Biochemist: Our target is a sulfhydryl oxidase from Basidiomycota, perhaps just one domain of it; enzymes of this family form disulfide bonds. The binder is a nanobody, and both chains are numbered sequentially from their first residue.
Target sequence: MTLGPDGKPCKACSGFQAWTKQVRRETGSQEANKRSKVETSGQTIVEDQADCPADSSRLGRHTWTLLHTIGAYYPAERPSQAHQDSVRQLIGSLAKIYPCPPCASHLQEYISRFPPKTENRSQLERWLCDAHNDVNRRLGKDIFDCSLVSQRWRDGWEDGHCD
Starting nanobody: QVQLQESGGGLVQPGGSLRLSCAASGLTSSDYAMSWYRQAPGKERELVATTSPDGDTTQYADSVKGRFTISRDNAKNTVSLQMNSLKPEDTAVYYCNLLEKSGNRQSEYWGQGTQVTVSS

Structure prediction before any mutation:
Amino acid sequence: MTLGPDGKPCKACSGFQAWTKQVRRETGSQEANKRSKVETSGQTIVEDQADCPADSSRLGRHTWTLLHTIGAYYPAERPSQAHQDSVRQLIGSLAKIYPCPPCASHLQEYISRFPPKTENRSQLERWLCDAHNDVNRRLGKDIFDCSLVSQRWRDGWEDGHCD
Amino acid sequence: QVQLQESGGGLVQPGGSLRLSCAASGLTSSDYAMSWYRQAPGKERELVATTSPDGDTTQYADSVKGRFTISRDNAKNTVSLQMNSLKPEDTAVYYCNLLEKSGNRQSEYWGQGTQVTVSS
């Protein structure tokens, strides 16, 4: 059992355990997986209350949003060495302290195998997308098409619905 | 379609050395990481050593630093693990691992494993 603060069960780890039980039910692709999760029985997916501690699902969504947004705002060309170092430091430190030890361990492992690419925005955006897909693969989720990373995280979709 | 050929395991006394080797065939991309993992009885598989696609970056588990050395020969698509100063705690099945990235695909391949036993 993974422990959180003061020896209590780790709430930030809870989605991982629920995912483990759920993976056995999902064998084929669901066509809805291309856009979003299909809601069971018409119910909206229930999130943690905004004023309460996050579970693993909410924490993961916000973490990836932050990381991909950092990538989207990264200099398109020739970032300074200081900026490159800061991004490498951020990603490395996140992998050490993320409050889900199995999640942290997997990210540390990925970084060891594929160090972050920080030479320009295109490289960093792709690296982040590939790292995200390593998580998706481990969790049995659909793989995101990284050729669309700029639409998803920087520019908005070409059909204009993010405008 | 990627195949991994491992060699070099065996029985060795404490303080001894072994060299593991793993050759990959069937690759479709040069963007792949090669790694060694190990799994002792009753334990989870752990990363022992890894080297980046260009060979410029290596990482080791804390328990093997200074004793193990990973090296990579990209002309032969081979990774080796030199294991020195072996301890009984190093006894495990050692697995070669390759994660290949090609386009949007990420494909992970495992060798069959080779036993390393450190016992007096």
């Amino acid at each position: 059992m993974t422990l959180g603060p003061d020896g209590k069960p780790c709430k930030a780890c809870s989605g991982f355990q629920a995912w483990t039980k759920q993976v056995r039910r999902e064998t084929g692709s669901q066509e809805a997986n291309k856009r979003s999760k299909v809601e069971t029985s018409g119910q909206t997916i229930v999130e943690d209350q905004a004023d309460c501690p996050a579970d693993s699902s909410r924490l993961g969504r916000h973490t990836w949003t932050l990381l991909h947004t950092i990538g989207a705002y990264y200099p398109a060309e020739r970032p300074s060495q200081a900026h490159q170092d800061s991004v490498r430091q951020l990603i490395g430190s996140l992998a050490k302290i993320y409050p889900c030890p199995p999640c942290a361990s997997h990210l540390q492992e990925y970084i060891s195998r594929f160090p972050p690419k920080t030479e320009n925005r295109s490289q960093l955006e792709r690296w982040l997308c590939d790292a995200h897909n390593d998580v998706n693969r481990r969790l049995g989720k659909d793989i995101f098409d990284c050729s669309l990373v700029s639409q998803r995280w920087r520019d908005g979709w070409e059909d204009g619905h993010c405008d | 379609q990627v195949q991994l050929q491992e060699s070099g395991g065996g029985l060795v006394q404490p303080g001894g050395s072994l060299r593991l080797s793993c050759a990959a065939s069937g690759l479709t991309s040069s963007d792949y990481a090669m790694s060694w993992y190990r799994q002792a009885p009753g334990k989870e598989r752990e990363l022992v050593a890894t080297t980046s696609p260009d060979g410029d970056t290596t990482q080791y588990a804390d328990s093997v630093k200074g004793r193990f050395t990973i090296s990579r020969d990209n002309a032969k698509n081979t990774v080796s693990l030199q294991m020195n100063s072996l301890k009984p705690e190093d006894t495990a099945v050692y697995y070669c691992n390759l994660l290949e990235k090609s386009g949007n695909r990420q494909s992970e391949y495992w060798g069959q494993g080779t036993q390393v036993t450190v016992s007096s």
Which part of the target does the nanobody sit on?

Structural biologist: It sits on a helical surface with loops at its edges. Target Arg113 and Phe114 are near the middle. Around them are Glu109, Tyr110 and Ser112, the helical residues Arg126, Asp130, Asn133, Asp134 and Arg137, and the loop residues Pro115, Lys117 and Ile143 to Cys146. No measured affinities stand behind what follows: the structures and the binding outcomes are all computed predictions.

Biochemist: What does the starting binder do there?

Structural biologist: Its CDR2 lies along Ser112 to Pro115, with Pro53 on Phe114 and Thr57 on Pro115. In CDR3, Leu99 rests on Arg113 and Phe114, Lys101 pairs with Asp130, Asn104 hydrogen-bonds near Asp145 and Cys146, and Glu108 forms a salt bridge with Arg113. Framework Tyr37 hydrogen-bonds to Glu109 and Arg113.

Biochemist: The first design carries Q106F and E108D, both in CDR3. True or false: compared with the starting template, they change binding very little?

Structural biologist: False; predicted binding improves. Gln106 used its side chain to hydrogen-bond to the backbone of Asp130, and it touched Asn133 and Asp134. Phe106 gives up that bond but reaches Tyr110, Phe114, Asp130, Asp134 and Arg137. Asp108 keeps the salt bridge with Arg113 and adds one with Arg137. An aromatic ring probably suits the neighbourhood of Tyr110 and Phe114, though the two substitutions aren't separated. Both carry forward into the template.

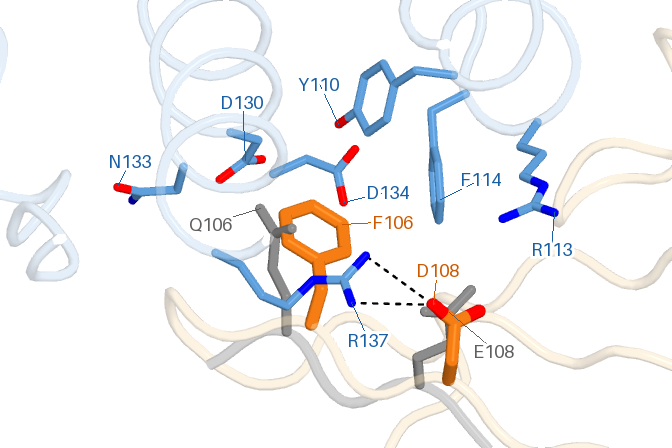
Close-up of Q106F and E108D, with the old side chains in gray, the new ones in orange, and target residues including Tyr110, Arg113, Phe114 and Arg137 in blue. Only one of the repeated predictions is pictured each time, with dashes for its possible hydrogen bonds; the text goes by what most predictions agree on, which may be fewer bonds.

Biochemist: Next come S52Y and T57L in CDR2 with L99W in CDR3. How does that design look for binding?

Structural biologist: Poor; binding is predicted to deteriorate greatly. In the template, Ser52 and Thr57 both touch Pro115, and Leu99 lies on Arg113 and Phe114. The model finds no reliable placement for the variant, so its new contacts can't be read. All three side chains grow, and crowding is a plausible cause, but no single one can be blamed. The template stays.

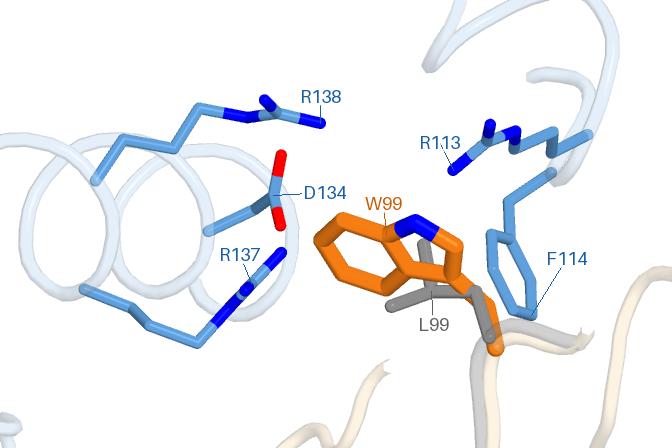
Close-up of L99W, laid onto the earlier design's pose, with target residues Arg113, Phe114, Asp134, Arg137 and Arg138.

Biochemist: Now D31P and A33S in CDR1, with F106L in CDR3. Does the binder hold the target more or less avidly?

Structural biologist: Much less avidly, by prediction. Asp31 only grazed Phe114, and Pro31 loses even that. Ser33 actually gains hydrogen bonds to Arg113. Leu106, however, keeps only Asp134 and Arg137, losing Tyr110, Phe114 and Asp130. Losing the aromatic ring may matter more than the added polar contacts, but the trio doesn't prove it. The template is unchanged.

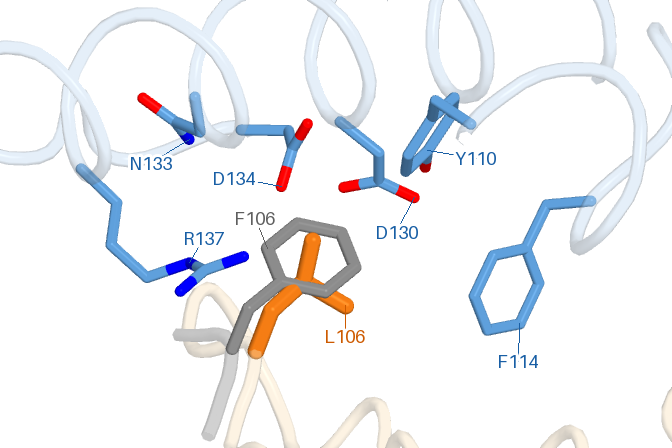
Close-up of F106L, with target residues Tyr110, Phe114, Asp130, Asn133, Asp134 and Arg137.

Biochemist: What happens to binding when the template carries L99F alone?

Structural biologist: Binding probably improves. Leu99 touched Arg113 and Phe114; Phe99 keeps both and adds Tyr110 and Arg137. There are costs: Ala33 and Phe106 each lose contact with Phe114, and Asp108 loses its salt bridge with Arg137. The likely gain is a flat aromatic side chain among Tyr110, Phe114 and the arginines. Phe99 joins the template.

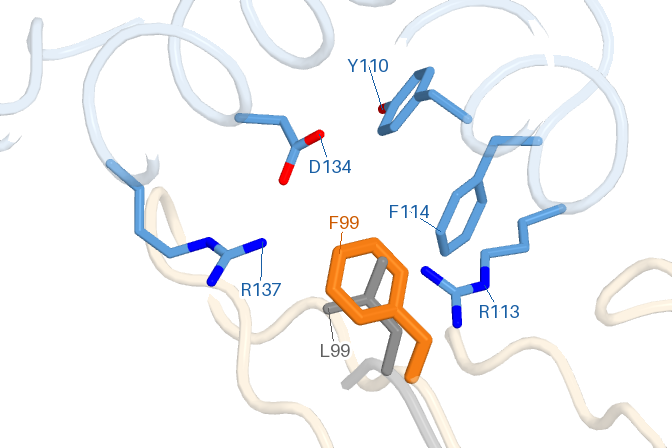
Close-up of L99F, with target residues Tyr110, Arg113, Phe114, Asp134 and Arg137.

Biochemist: With T57K in CDR2, how well does this binder bind?

Structural biologist: Probably far less well than before. Thr57 touches Pro115, and so does Lys57, while neighbouring Ser52 loses its own contact with Pro115. One possible reason is that the lysine brings a positive charge to a proline, which offers it no partner. The contacts alone don't account for so large a drop. The substitution is dropped.

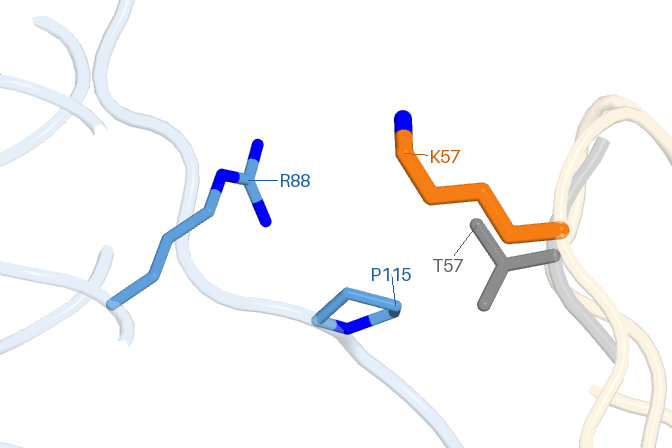
Close-up of T57K, with target residues Arg88 and Pro115.

Biochemist: Position 99 again, now F99W by itself. Would it bind the target better or worse than the template?

Structural biologist: Much worse than the template, according to the prediction. Phe99 lies among Tyr110, Arg113, Phe114 and Arg137. With Trp99 the model can't settle on a trustworthy arrangement. Tryptophan is aromatic too, so aromaticity isn't enough; its larger size is the likely problem. Phe99 stays.

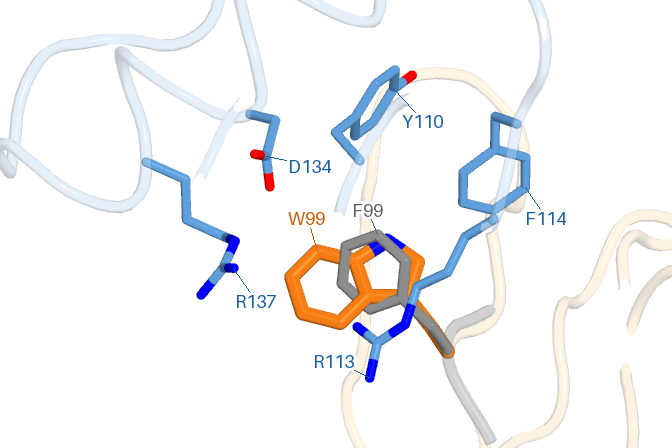
Close-up of F99W, with target residues Tyr110, Arg113, Phe114, Asp134 and Arg137.

Biochemist: True or false: R105T, in CDR3, changes binding very little?

Structural biologist: True, as far as the prediction goes. Arg105 has no lasting contact in the template, whereas Thr105 touches Ile143. The backbone of Asn104 gains a hydrogen bond to Asn133, and Phe106 loses its contact with Asn133. These small gains and losses may cancel out. The template isn't replaced.

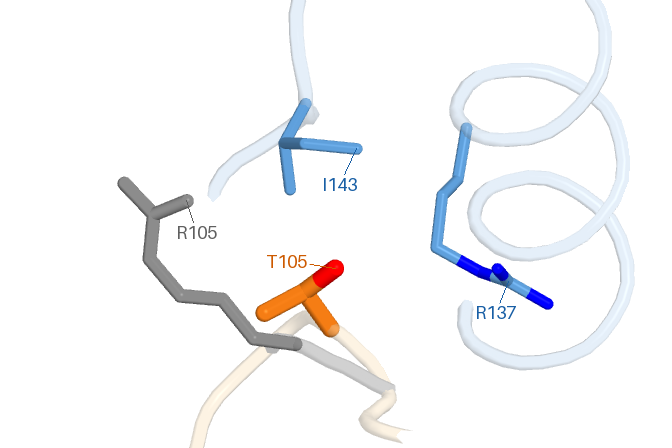
Close-up of R105T, with target residues Arg137 and Ile143.

Biochemist: Suppose R105T returns along with S52N in CDR2 and S107T in CDR3. How does that look for binding?

Structural biologist: Promising: binding is predicted to improve. Asn52 touches Pro115, as Ser52 did. Thr105 again meets Ile143, and Asn104 again gains its backbone hydrogen bond to Asn133, plus contact with Cys146. Thr107, like Ser107, has no lasting target contact, and Phe99 loses Arg137. Since R105T alone was level, the gain probably needs S52N, S107T or the combination, and the contacts don't say which. All three enter the template.

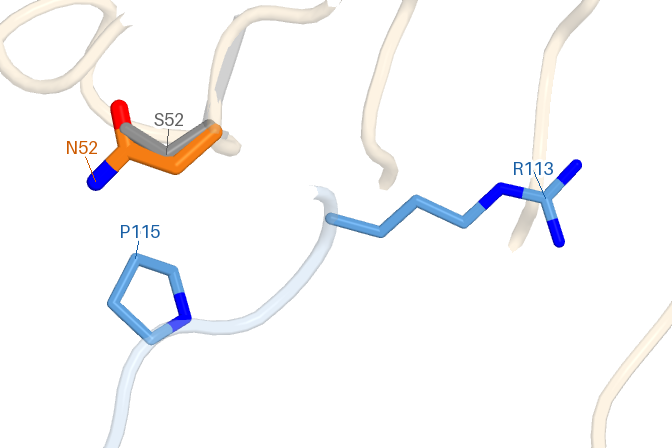
Close-up of S52N, with target residues Arg113 and Pro115.

Biochemist: Now D31A in CDR1, P53W in CDR2 and N104W in CDR3. More or less avid?

Structural biologist: Much less avid, it seems from the model. Pro53 covers Phe114. Asn104 is busier: it hydrogen-bonds to Arg126, to Asn133 through its own backbone, and to the backbone of Cys146 through its side chain, while also touching Asp145. The variant's pose is too uncertain to show what replaces these. Trp104 is bulky and lacks asparagine's amide, a plausible handicap, but three changes came together. The template stands.

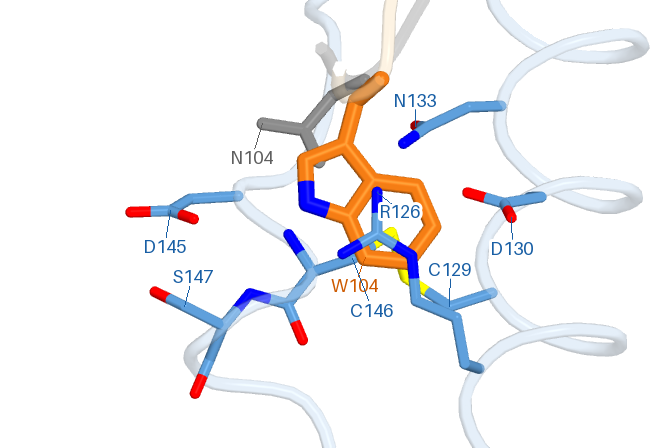
Close-up of N104W, laid onto the earlier design's pose, with target residues including Arg126, Asn133, Asp145 and Cys146.

Biochemist: What happens to binding with P53T, F99L and G103N?

Structural biologist: Binding probably deteriorates, and by a wide margin. Thr53 loses Phe114, Leu99 loses Tyr110, and Asn103 loses the backbone hydrogen bond that Gly103 made to Arg126. Asn52 gains a hydrogen bond to the backbone of Arg113, and Asp54 a salt bridge with Lys117. Those polar gains apparently don't compensate for the losses across the centre. The template is kept.

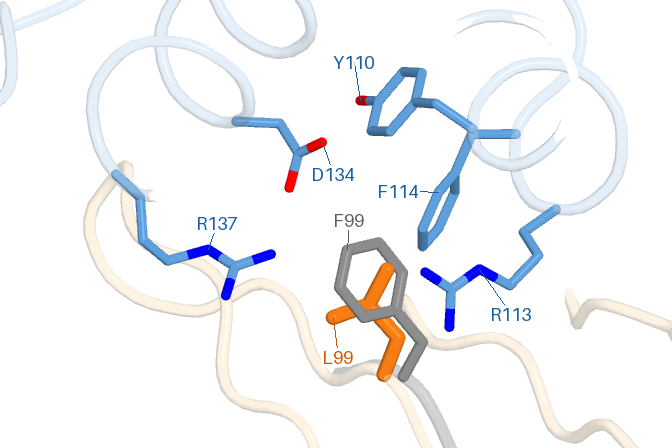
Close-up of F99L, with target residues Tyr110, Arg113, Phe114, Asp134 and Arg137.

Biochemist: And T105P alone: how well does this binder bind?

Structural biologist: Probably far less well than before. Thr105 touches Ile143, and with Pro105 no dependable pose emerges. Proline restricts the backbone, so it may disturb the CDR3 shape that neighbouring Asn104 and Phe106 rely on. Thr105 remains.

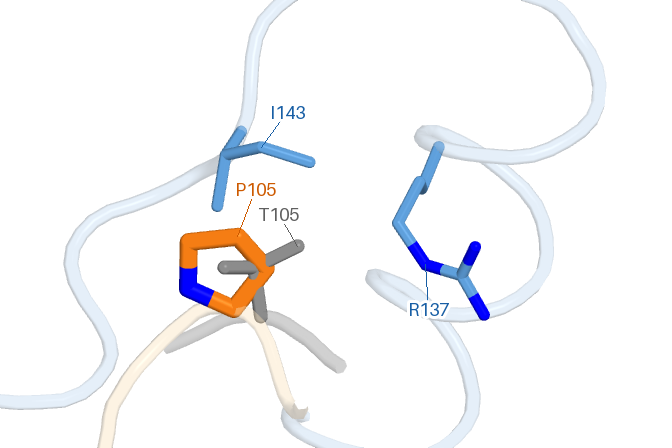
Close-up of T105P, with target residues Arg137 and Ile143.

Biochemist: Would P53K with F99M bind better or worse than the template?

Structural biologist: Much worse than the template, by prediction. Lys53 leaves Phe114 and makes only slight contact with Arg113, another positive charge. Met99 keeps Arg113 and Phe114 but loses Tyr110. Thr50 and Gln59 also lose Ser112, and Asp108 loses its salt bridge with Arg113. New contacts from Asp31, Leu47 and Asn52 don't appear to make up for this. Like charges near Arg113 may contribute, but the pair isn't separated. Neither substitution is kept.

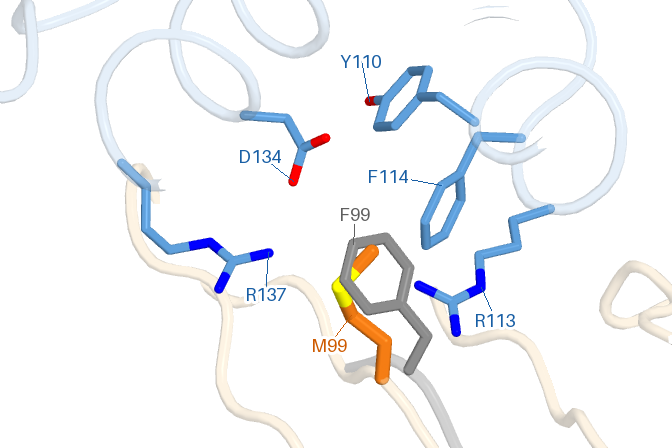
Close-up of F99M, with target residues Tyr110, Arg113, Phe114, Asp134 and Arg137.

Biochemist: True or false: S35N in CDR1 and D54E in CDR2 change binding very little?

Structural biologist: False; predicted binding deteriorates, and heavily. Yet Asn35 grazes Arg113 just as Ser35 did, Glu54 turns a slight contact with Lys117 into a salt bridge, and Ala33 gains Phe114. The contacts don't explain this result. It does warn that an added salt bridge needn't mean better binding. The template holds.

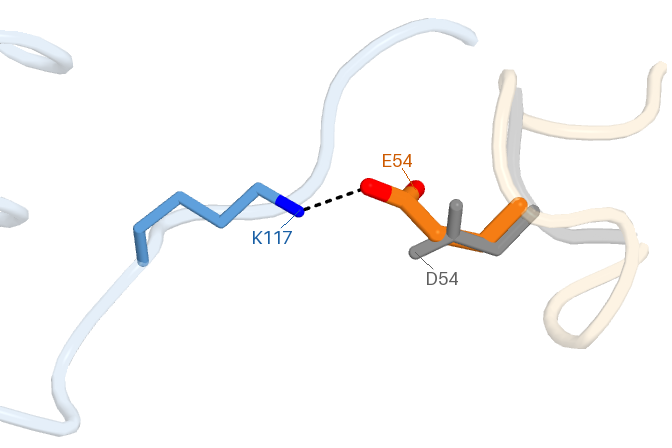
Close-up of D54E, with target residue Lys117.

Biochemist: How does D31S in CDR1 with N104V in CDR3 look?

Structural biologist: Poor; binding is expected to deteriorate sharply. Asp31 has little contact to lose, but Asn104 has its hydrogen bonds around Arg126, Asn133 and Cys146. Valine's side chain can't hydrogen-bond, which may be why the model finds no convincing pose, though D31S came along too. Asn104 stays.

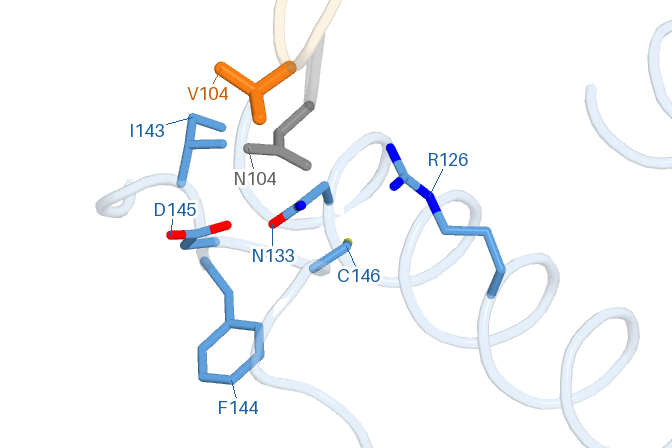
Close-up of N104V, laid onto the earlier design's pose, with target residues including Arg126, Asn133, Asp145 and Cys146.

Biochemist: Three in CDR3 now: G103L, T105S and D108L. More or less avid?

Structural biologist: Far less avid, the prediction suggests. Gly103 offers a backbone hydrogen bond to Arg126, Thr105 touches Ile143, and Asp108 forms the salt bridge with Arg113. The variant has no clear placement. Leu108 has no charge to answer Arg113, a likely weakness, but the shares of the three can't be told apart. The template is untouched.

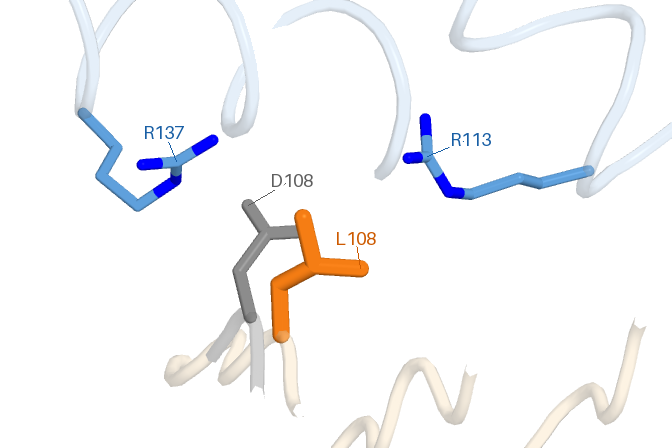
Close-up of D108L, with target residues Arg113 and Arg137.

Biochemist: What happens to binding with Y32R in CDR1 and F106W and D108Y in CDR3?

Structural biologist: Binding probably deteriorates, again by a lot. Tyr32 only brushes Phe114. Phe106 spans Tyr110, Phe114, Asp130, Asp134 and Arg137, and Asp108 pairs with Arg113. No firm pose appears for the variant. Arg32 adds positive charge and Tyr108 removes a negative one, a poor direction beside Arg113, though the larger Trp106 could matter as well. The template remains.

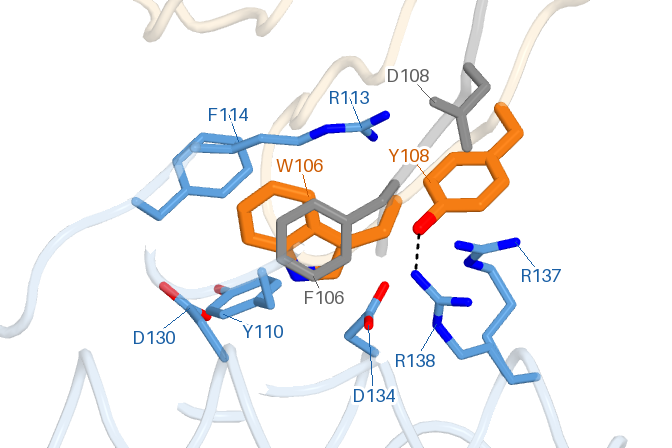
Close-up of F106W and D108Y, with target residues including Tyr110, Arg113, Phe114, Asp134 and Arg137.

Biochemist: With P53L, N104L and F106S, how well does this binder bind?

Structural biologist: Probably far less well than before. Pro53 rests on Phe114, Asn104 supplies polar contacts near Cys146, and Phe106 supplies the ring near Tyr110 and Phe114. The model can't place the replacements with any assurance. Leu104 is nonpolar where hydrogen bonds were made, and Ser106 is small and polar where a ring sat, so the chemistry looks reversed at both. Their separate effects are unknown, and none is adopted.

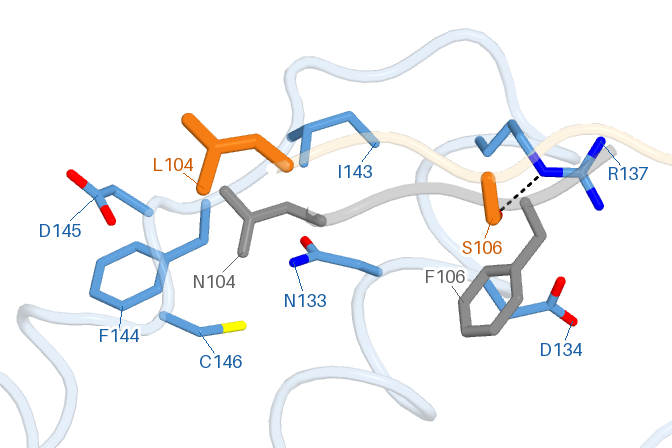
Close-up of N104L and F106S, with target residues including Asn133, Asp134, Arg137, Asp145 and Cys146.

Biochemist: Would T50M in CDR2 with N97E in CDR3 bind better or worse than the template?

Structural biologist: Much worse than the template, the model predicts. Met50 keeps Ser112 and adds Arg113. Glu97 replaces Asn97's hydrogen bond to Arg113 with a salt bridge, but Asp108 loses its own. Asn52 and Thr57 also lose Pro115. Perhaps the two acids compete for one arginine, so the new charge brings little. The template survives.

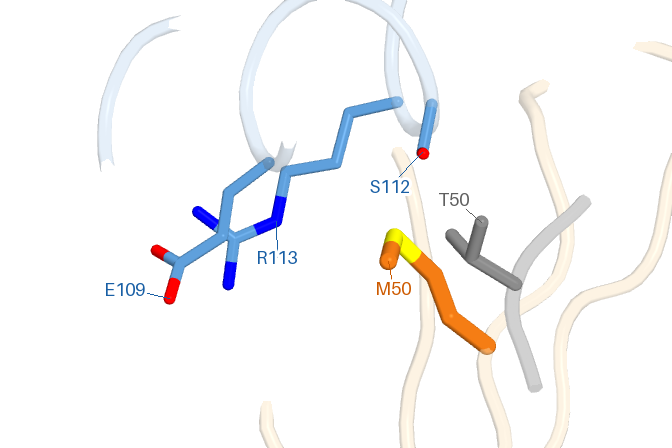
Close-up of T50M, with target residues Glu109, Ser112 and Arg113.

Biochemist: So which design is the overall best?

Structural biologist: The one that combines S52N, L99F, R105T, Q106F, S107T and E108D. It is predicted to bind far better than the starting nanobody, with a confidently modelled interface.
Final nanobody: QVQLQESGGGLVQPGGSLRLSCAASGLTSSDYAMSWYRQAPGKERELVATTNPDGDTTQYADSVKGRFTISRDNAKNTVSLQMNSLKPEDTAVYYCNLFEKSGNTFTDYWGQGTQVTVSS

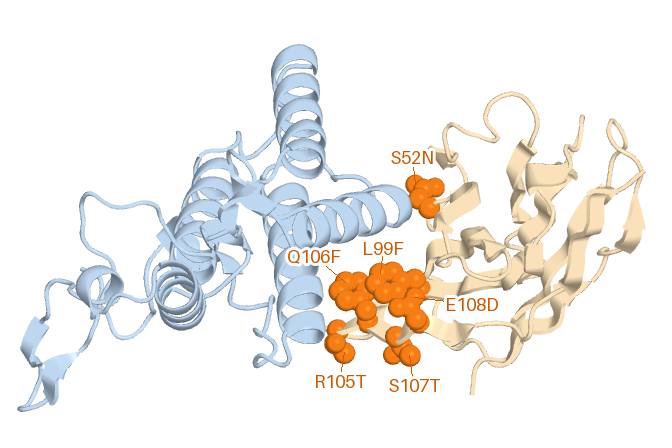
The whole final complex, with the target in pale blue, the binder in pale orange, and the side chains that differ from the start as orange spheres.

Biochemist: What, then, does this target want from a binder?

Structural biologist: The predictions favor an aromatic centre of the right size. At binder position 99, phenylalanine beats leucine and tryptophan in single substitutions; methionine failed only alongside P53K. At 106, phenylalanine also looks best, but leucine, tryptophan and serine were each tested in company.

Biochemist: And around that centre?

Structural biologist: Keep an acid at 108 for target Arg113, and asparagine at 104 for the polar edge near Arg126, Asn133 and Cys146. Keep Pro53 against Phe114, and Gly103 with its backbone bond to Arg126. Replacements at these four positions failed only in combinations, so that advice is softer. Thr57 suits Pro115, and lysine there is clearly disfavored. At 105, threonine is acceptable and proline is to be avoided.

Biochemist: Any general caution?

Structural biologist: Don't just count new polar contacts. Ser33, Glu54 and Glu97 each gained hydrogen bonds or a salt bridge in designs predicted to bind much worse. The predictions favor keeping the Phe99 and Phe106 core together with its polar rim, and avoiding oversized side chains at 99 and extra positive charge near Arg113.